Designing a minibinder against a zebra mussel glycosyltransferase

The target was the EGF domain-specific O-linked N-acetylglucosamine transferase of Dreissena polymorpha, possibly just one domain of it.

Target sequence: MLWPTVGYDSPLNEHELKGVPKLEEFRTFFLRQHGIAINDKLSCDNLTIVFLWRRDYVAHPRNPSGTVSRKIKNEEEVVAAAKQHLREHSILDIQIDLLAMRDQLKMVSHTDILIGMHGAGLSHTLFLPRHAGLIELYPTYWSTANVHFKGMARWRGLYYRSWQNSDITKELNDKYTVVNVNSVISLLSSMVHEICTS

Starting binder: SFLSVLKAFLKGIKDPSEAREYVREVFEEEGDSFAYDLYEFFKNILFFIKNDPELKKVKNSKEVIKKLSKVVKSFEEQLKEKR

Computed backbone of the complex, before any changes:
Amino acid sequence: MLWPTVGYDSPLNEHELKGVPKLEEFRTFFLRQHGIAINDKLSCDNLTIVFLWRRDYVAHPRNPSGTVSRKIKNEEEVVAAAKQHLREHSILDIQIDLLAMRDQLKMVSHTDILIGMHGAGLSHTLFLPRHAGLIELYPTYWSTANVHFKGMARWRGLYYRSWQNSDITKELNDKYTVVNVNSVISLLSSMVHEICTS
Amino acid sequence: SFLSVLKAFLKGIKDPSEAREYVREVFEEEGDSFAYDLYEFFKNILFFIKNDPELKKVKNSKEVIKKLSKVVKSFEEQLKEKR
Repeated sequence: MLWPTVGYDSPLNEHELKGVPKLEEFRTFFLRQHGIAINDKLSCDNLTIVFLWRRDYVAHPRNPSGTVSRKIKNEEEVVAAAKQHLREHSILDIQIDLLAMRDQLKMVSHTDILIGMHGAGLSHTLFLPRHAGLIELYPTYWSTANVHFKGMARWRGLYYRSWQNSDITKELNDKYTVVNVNSVISLLSSMVHEICTS
Repeated sequence: SFLSVLKAFLKGIKDPSEAREYVREVFEEEGDSFAYDLYEFFKNILFFIKNDPELKKVKNSKEVIKKLSKVVKSFEEQLKEKR
């Protein structure tokens, strides 16, 4: 499945993909269906970096608690550090599934670096600009064997980095992780360099 | 190819009941808002494959279209139940 929700096998583990025929045409088609023109212009003077959050939902019968996994506790600290260290770049953060699809796609089509915890929101990698990159974060308790989003980045020839928390004391109750701020900033700085020196 | 990747993604969807279970898990694990977005994505990718002359000629395109149609139908049914 393109968007398996939990711990499923990934067919991408068995496929080496270097470009997928018609994927860029589908990207153009899907964006056009939402009134969005392709934006593949790289402006290294001001990249747009978007953090995707996962947050609990309103409870319902199939998920009575509304609780989700792979949440970041220190969202504000990470954003503040990113703004401080990457002052020339635009730092945005969002729980993207709260937006209408058109607004999700509009934001993503202008995003140079997408970063967030492993999860369905990273499927937006399919709609990033051609020069873009994905940074995928993992808590300690989540297997990195599922390479769905790494595979999507490879399909499109995008830059990709991942990070997994190795400090169990930063895994809090209710599936929150205190991410290492310096590690996240280092990943962002490295990806800015990769995007802008090609 | 694109269809080979989709076929691999759909390998677990053998009949309507498996499609229904997949969709149920999406609603349960990711919530209604994401489920609606995923429904729209699958509906559009199905339309794209059905109308692209090159993808229609690829081996097993009928199988991919058939499986994707089951998933889209299951989304439609479960969205109807939630109104």

All structures here were computed, and every gain, loss or lack of change in binding is a prediction rather than a measurement.

1. The first mutant changed the binder's Ala8 to Phe, Phe34 to Ala and Lys82 to Arg. Predicted binding was much stronger. Ala8 had touched only the target's Pro11, whereas the larger ring also reached Val6 and Ser10. Position 34 left the target's Ala120 for Asp97, and the binder's Leu38 took over the Ala120 contact. Lys82 had sat near the like charge of the target's Arg62; arginine, though still positive, packed against it and His60. Any of these could have helped, and all were carried into the working design.

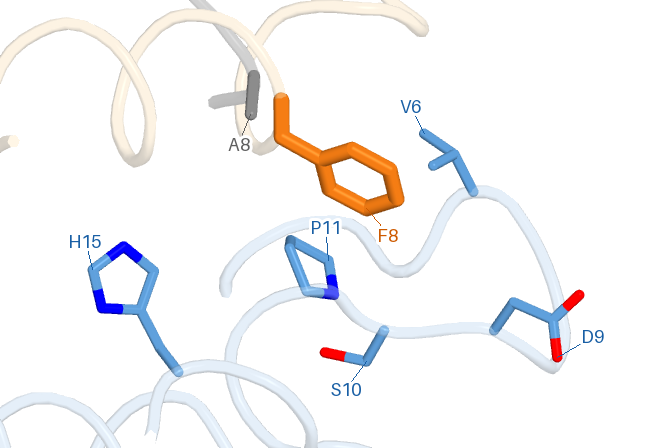
Ala8 to Phe near the target's Val6, Ser10 and Pro11, with the old side chain in gray, the new one in orange and target residues in blue. In every panel, a dashed line is a polar contact in that particular model; the text counts only contacts that most of the models share.

2. Phe8 to Asp, Leu38 to Ile and Arg82 to Lys together were expected to reduce affinity. Asp8 kept the target's Pro11 and hydrogen-bonded to His15, but lost Val6 and Ser10. Ile38 moved from the target's Ala120 to Leu2, and Lys82 gained a hydrogen bond to His60 while again sitting close to the positive Arg62. The new bonds perhaps did not repay the lost packing, and the working design stood.

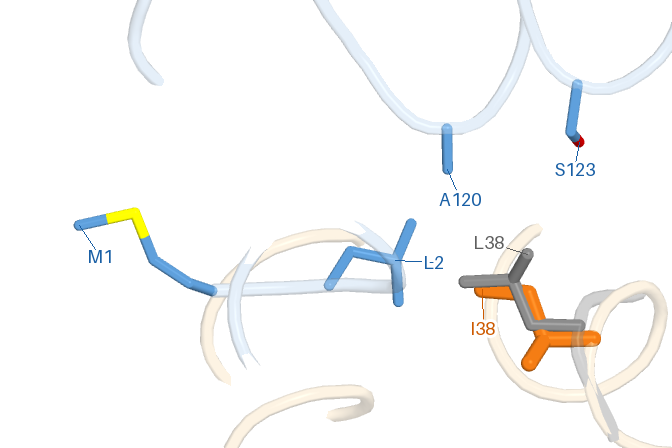
Leu38 to Ile beside the target's Leu2, Ala120 and Ser123.

3. With Phe2 to Val, Val5 to Ile and Phe41 to Trp, predicted binding was far weaker, and the binder could not be placed reliably. Phe2 had rested on the target's Leu23, and Val5 on Leu12 and Trp155. Phe41 had filled a largely hydrophobic pocket formed by the target's Phe30, Met101, Ser123, His124 and Phe127, where tryptophan may be too bulky.

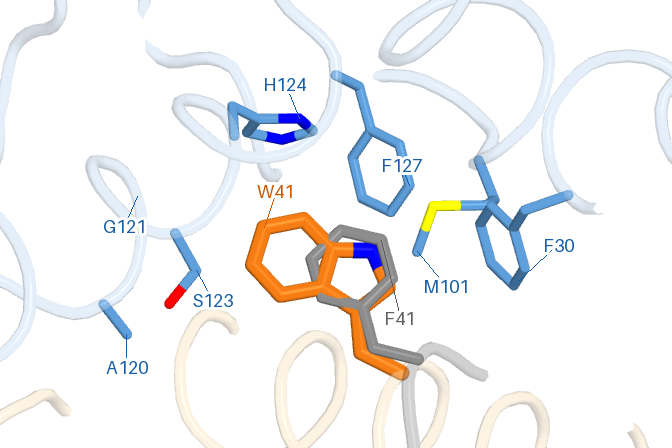
Phe41 to Trp among the target's Phe30, Met101, His124 and Phe127.

4. Combining Glu30 to Leu, Ala34 to Arg and Phe41 to Leu was expected to reduce affinity sharply. No trustworthy complex emerged. Glu30 had formed salt bridges with the target's Arg54 and Arg70 and a hydrogen bond to the Ala120 backbone, which a leucine side chain cannot do. Leu41 would probably underfill its pocket, and Arg34 put a long side chain where alanine had fitted against the target's Asp97.

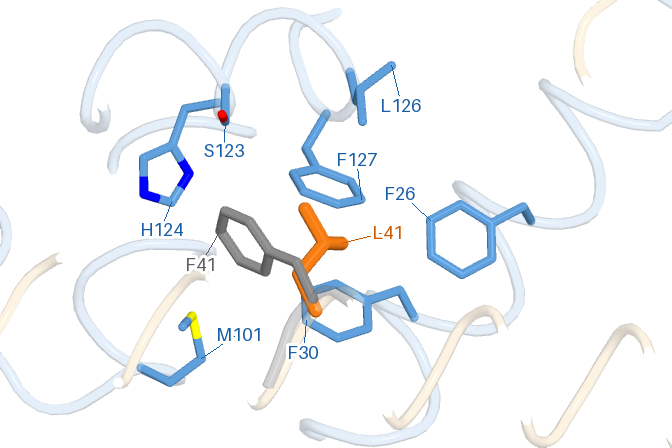
Phe41 to Leu, laid onto the earlier pose, near the target's Phe30, Met101 and Phe127.

5. The next mutant carried Glu40 to Met, Phe48 to Lys and Arg82 to Gln. Its predicted binding was much weaker, with no dependable pose. Phe48 had lain against the target's Glu25, Phe26 and Phe29, a mostly aromatic surface likely to suit a ring better than a charge. Glu40's packing on the target's Met101 and Arg82's on His60 and Arg62 were also at stake.

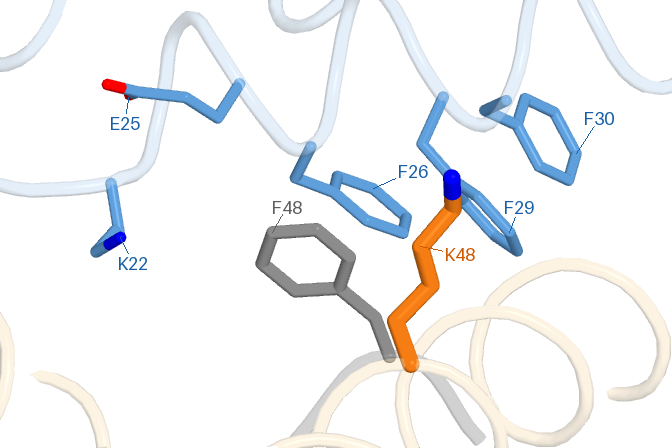
Phe48 to Lys, laid onto the earlier pose, facing the target's Glu25, Phe26 and Phe29.

6. Phe2 to Leu, Phe27 to Gln and Asp52 to Leu gave far weaker predicted binding, and the binder's position became uncertain. Phe27 had only grazed the target's Tyr57. The likelier costs were the loss of the ring on the target's Leu23 and of the loop salt bridge between Asp52 and the target's Lys22.

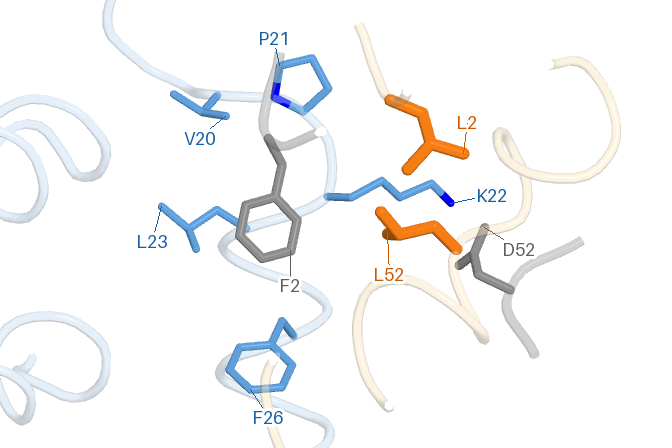
Phe2 to Leu and Asp52 to Leu, laid onto the earlier pose, near the target's Lys22 and Leu23.

7. Substituting Phe2 to Gln, Phe41 to Val and Asp52 to Tyr was expected to lower affinity greatly. Again the model found no convincing placement. Glutamine is a polar partner for the target's Leu23, valine is probably too short for the Phe41 pocket, and tyrosine has no charge to pair with the target's Lys22.

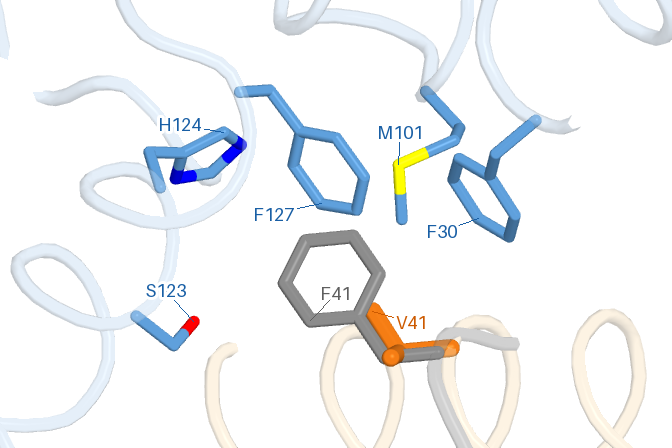
Phe41 to Val with the target's Phe30, Met101, Ser123, His124 and Phe127.

8. For Asp32 to Leu, Asp52 to Met and Glu81 to Trp, predicted binding fell steeply and no pose was credible. Asp32 had only brushed the target's His60, but Asp52 and Glu81 had made salt bridges with its Lys22 and Arg62. Hydrophobic replacements plausibly left those positive residues without good partners.

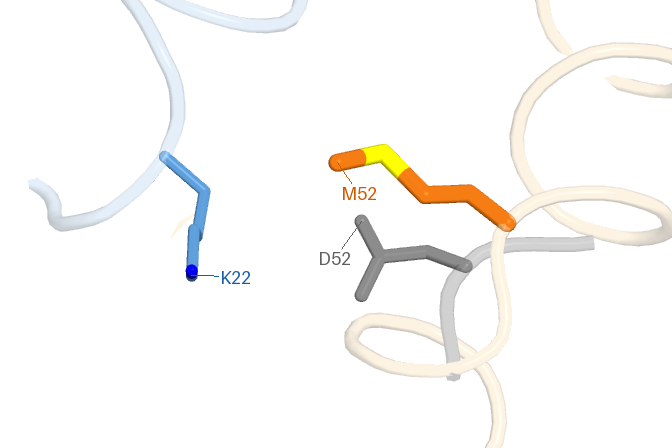
Asp52 to Met beside the target's Lys22.

9. Ser1 to Phe, Phe27 to Val and Glu30 to Asp were together expected to reduce affinity severely. The complex could not be modelled with confidence. Ser1 had been marginal at the target's Val20 and Pro21, as had Phe27 at Tyr57. Aspartate keeps the charge of Glu30 but is one carbon shorter, so it may fail to reach the target's Arg54, Arg70 and Ala120 at once.

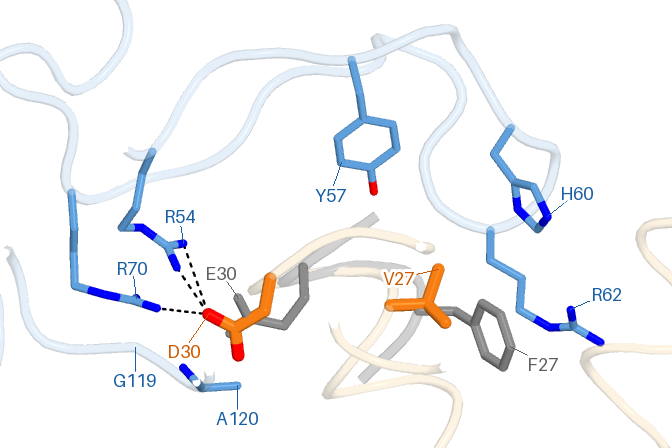
Glu30 to Asp and Phe27 to Val near the target's Arg54, Tyr57, Arg70 and Ala120.

10. A mutant with Phe9 to Glu, Glu30 to Gln and Asp32 to Asn had much weaker predicted binding and no settled pose. Gln30 retains glutamate's length without the charge for the target's arginines, suggesting that both properties matter. However, Glu9 also removed a ring that had packed against the target's Trp3, Pro4 and His148, so the cause is unresolved.

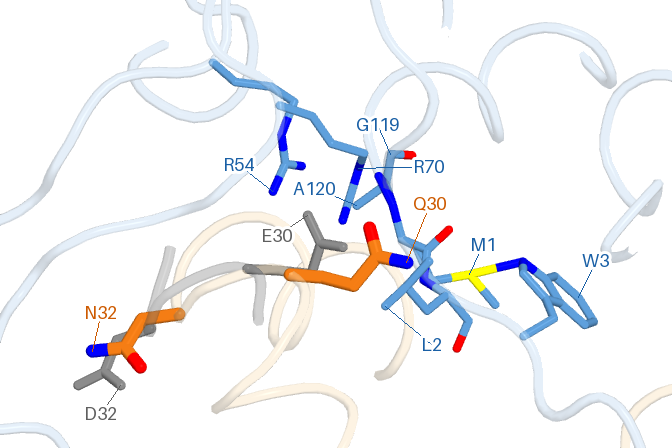
Glu30 to Gln and Asp32 to Asn, laid onto the earlier pose, with the target's Arg54, Arg70 and Ala120.

11. After Phe2 to His and Phe47 to Tyr, predicted binding was far weaker, and the pose shifted. Tyr47 stayed on the target's Phe29, but His2 left Leu23 for Pro21. The binder's Phe9 and Phe41 also lost the target's Pro4 and His124, respectively, despite new contacts at positions 44 and 48. The smaller, more polar ring may anchor the first helix less well.

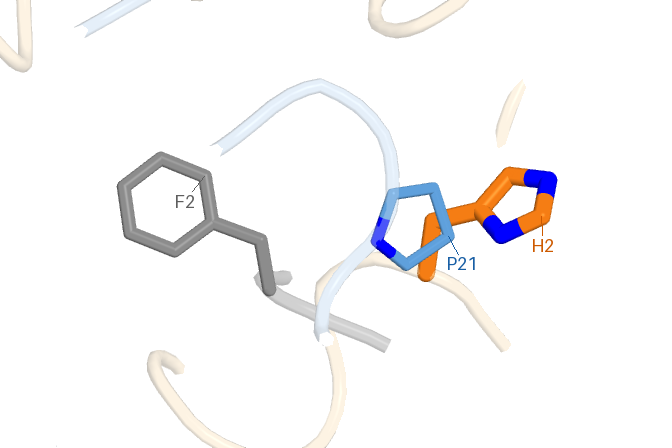
Phe2 to His near the target's Pro21, with the old binder laid onto the new pose.

12. Val5 to Ala, Ile45 to Leu and Glu81 to Lys were expected to reduce affinity. Ala5 kept the target's Trp155 but lost Leu12, while Leu45 packed on Phe26 as isoleucine had. Lys81 gave up the salt bridge and hardly met the target's Arg62, making the charge reversal a reasonable suspect.

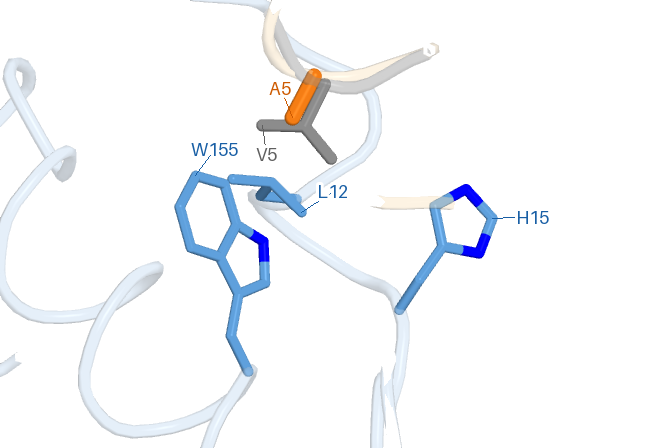
Val5 to Ala near the target's Leu12, His15 and Trp155.

13. Pairing Val5 to Ala with Asp37 to Asn made predicted binding stronger. Ala5 again held only the target's Trp155, and Asn37 kept aspartate's packing on Met101 and hydrogen bond to Gln104. The binder's Asn44 gained the target's Phe26, while Phe8 lost Ser10. These contacts do not clearly explain the gain, though a neutral amide may be easier to bury beside methionine. Both substitutions entered the working design.

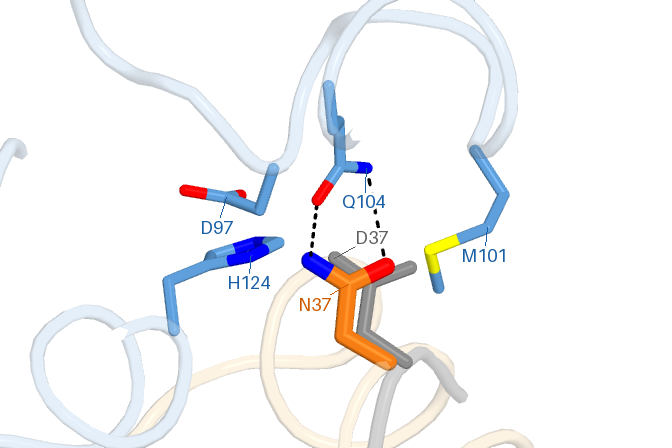
Asp37 to Asn beside the target's Met101 and Gln104.

14. Ser1 to Tyr, Leu6 to Trp and Asn44 to Tyr were expected to reduce affinity substantially. Position 1 moved from the target's Pro21 to Leu17 and Val20, and Trp6 skimmed Trp3, Leu126 and Trp155, where leucine had no steady contact. Tyr44 spread over the target's Phe26, Phe29, Phe30, Gln33 and His34 but lost the hydrogen bond to Gln33. The binder's Glu40 and Phe41 both lost the target's Met101, so the added bulk may have disturbed the central fit.

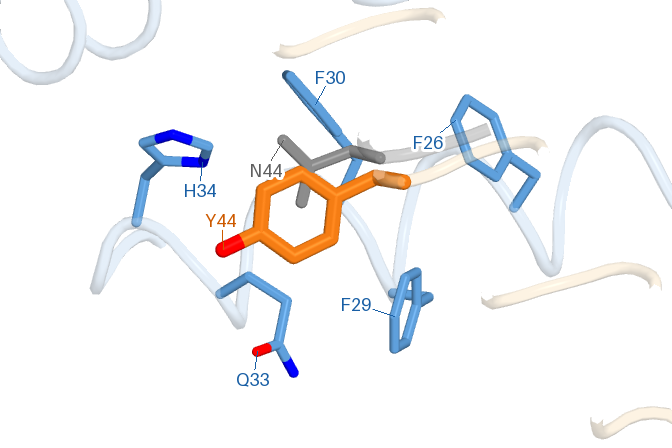
Asn44 to Tyr against the target's Phe26, Phe29, Phe30, Gln33 and His34.

15. With Leu6 to Asp, Glu30 to Arg and Glu81 to Arg, predicted binding was much weaker and the binder adopted a different pose. Arg30 abandoned the target's Arg54, Arg70 and Ala120, only brushing Asp97. Arg81 lost the salt bridge to the target's Arg62, and Asp6 grazed Asn146 and His148. Repulsion from the target's arginines is a likely explanation.

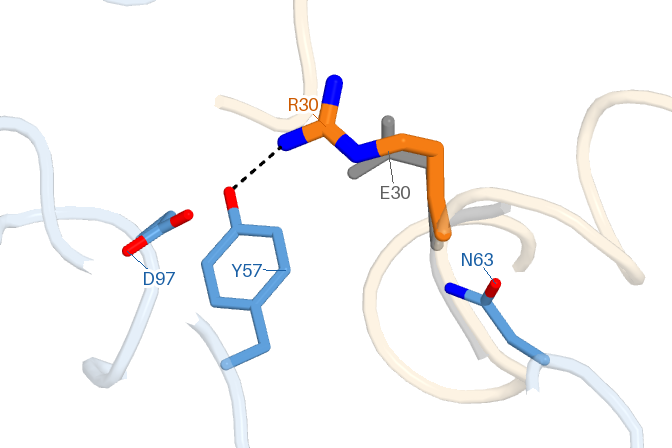
Glu30 to Arg near the target's Tyr57, Asn63 and Asp97, with the old binder laid onto the new pose.

16. Gly31 to Tyr, Ser33 to Tyr and Leu55 to Trp left predicted binding far weaker, without a reliable complex. Gly31 had been just within reach of the target's Tyr57, Ser33 had packed on Asp97, and Leu55 on Lys22. Large rings may not fit these spots, and replacing a loop glycine can strain the binder's own turn.

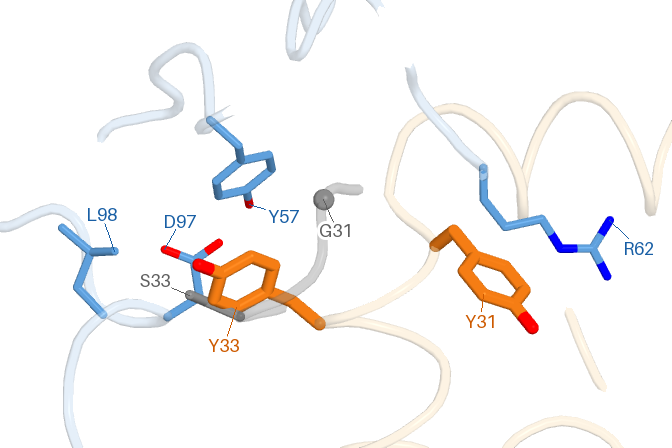
Ser33 to Tyr and Gly31 to Tyr near the target's Tyr57, Arg62, Asp97 and Leu98.

17. Leu6 to Asn, Glu54 to Val and Leu55 to Glu were expected to cut affinity considerably. Val54 lost the salt bridge to the target's Lys22, and Glu55 packed on that lysine without forming a replacement. Position 6 still had no steady target contact, but neighbouring Ala5 lost the target's Trp155. Leu6 may support the binder's own fold.

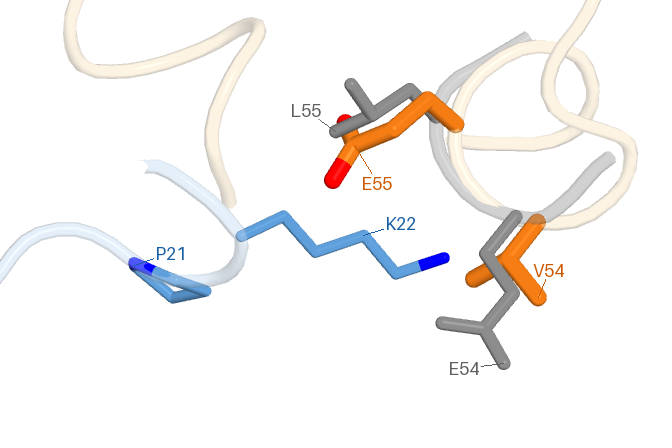
Leu55 to Glu and Glu54 to Val beside the target's Pro21 and Lys22.

18. Ser4 to Lys, Leu38 to Gln and Asn44 to Gly gave stronger predicted binding. Gln38 kept leucine's packing on the target's Ala120 and added hydrogen bonds to its backbone and to Ser123, an attractive explanation that no mutant isolated. Gly44 gave up the hydrogen bond to the target's Gln33 and most of its packing, while position 4 still made no steady contact. The binder's Tyr22 and Val26 gained the target's Leu2. All three substitutions were kept.

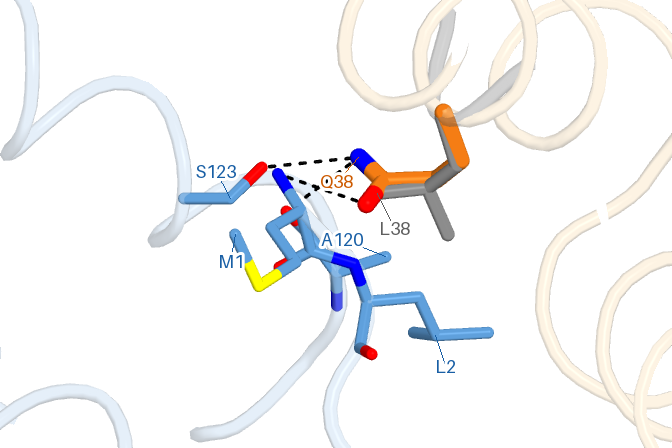
Leu38 to Gln beside the target's Leu2, Ala120 and Ser123.

That last mutant was the best overall, with far stronger predicted binding than the start and a confidently modelled interface. It carried Lys4, Ala5, Phe8, Ala34, Asn37, Gln38, Gly44 and Arg82.

Final binder: SFLKALKFFLKGIKDPSEAREYVREVFEEEGDSAAYNQYEFFKGILFFIKNDPELKKVKNSKEVIKKLSKVVKSFEEQLKERR

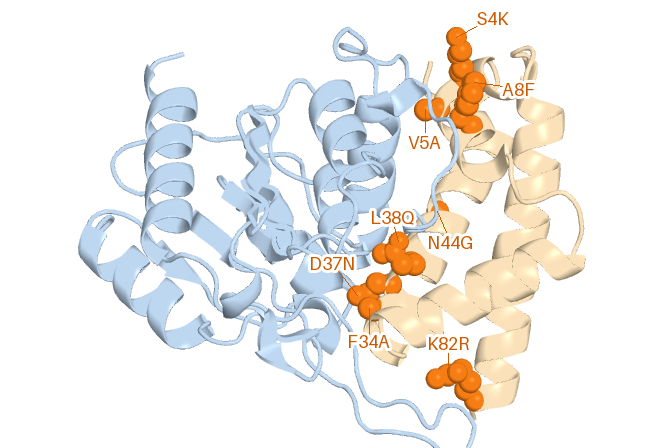
The final complex, with the target in pale blue, the binder in pale orange and side chains that differ from the start as orange spheres.

Substitutions always came in groups, so individual preferences are inferences. The predictions favor phenylalanine at binder position 41, in the pocket around the target's Phe30, Met101 and Phe127, and glutamate at position 30, reaching its Arg54, Arg70 and Ala120. Nearby, they favor amides: Asn37 for the target's Gln104, and Gln38 for its Ala120 and Ser123.

Around that centre, the favored designs put the binder's Phe2 on the target's Leu23, Phe8 on Pro11, Phe9 on Trp3 and Pro4, and Ile45, Phe47 and Phe48 on the Phe26 and Phe29 patch. They kept acids at 52 and 54 for the target's Lys22, and at 81 near its Arg62.

The predictions argue against resizing Phe2, Glu30 or Phe41, neutralizing or reversing those acids, replacing the contact rings with charged residues, and adding bulk at 31, 33, 44 or 55.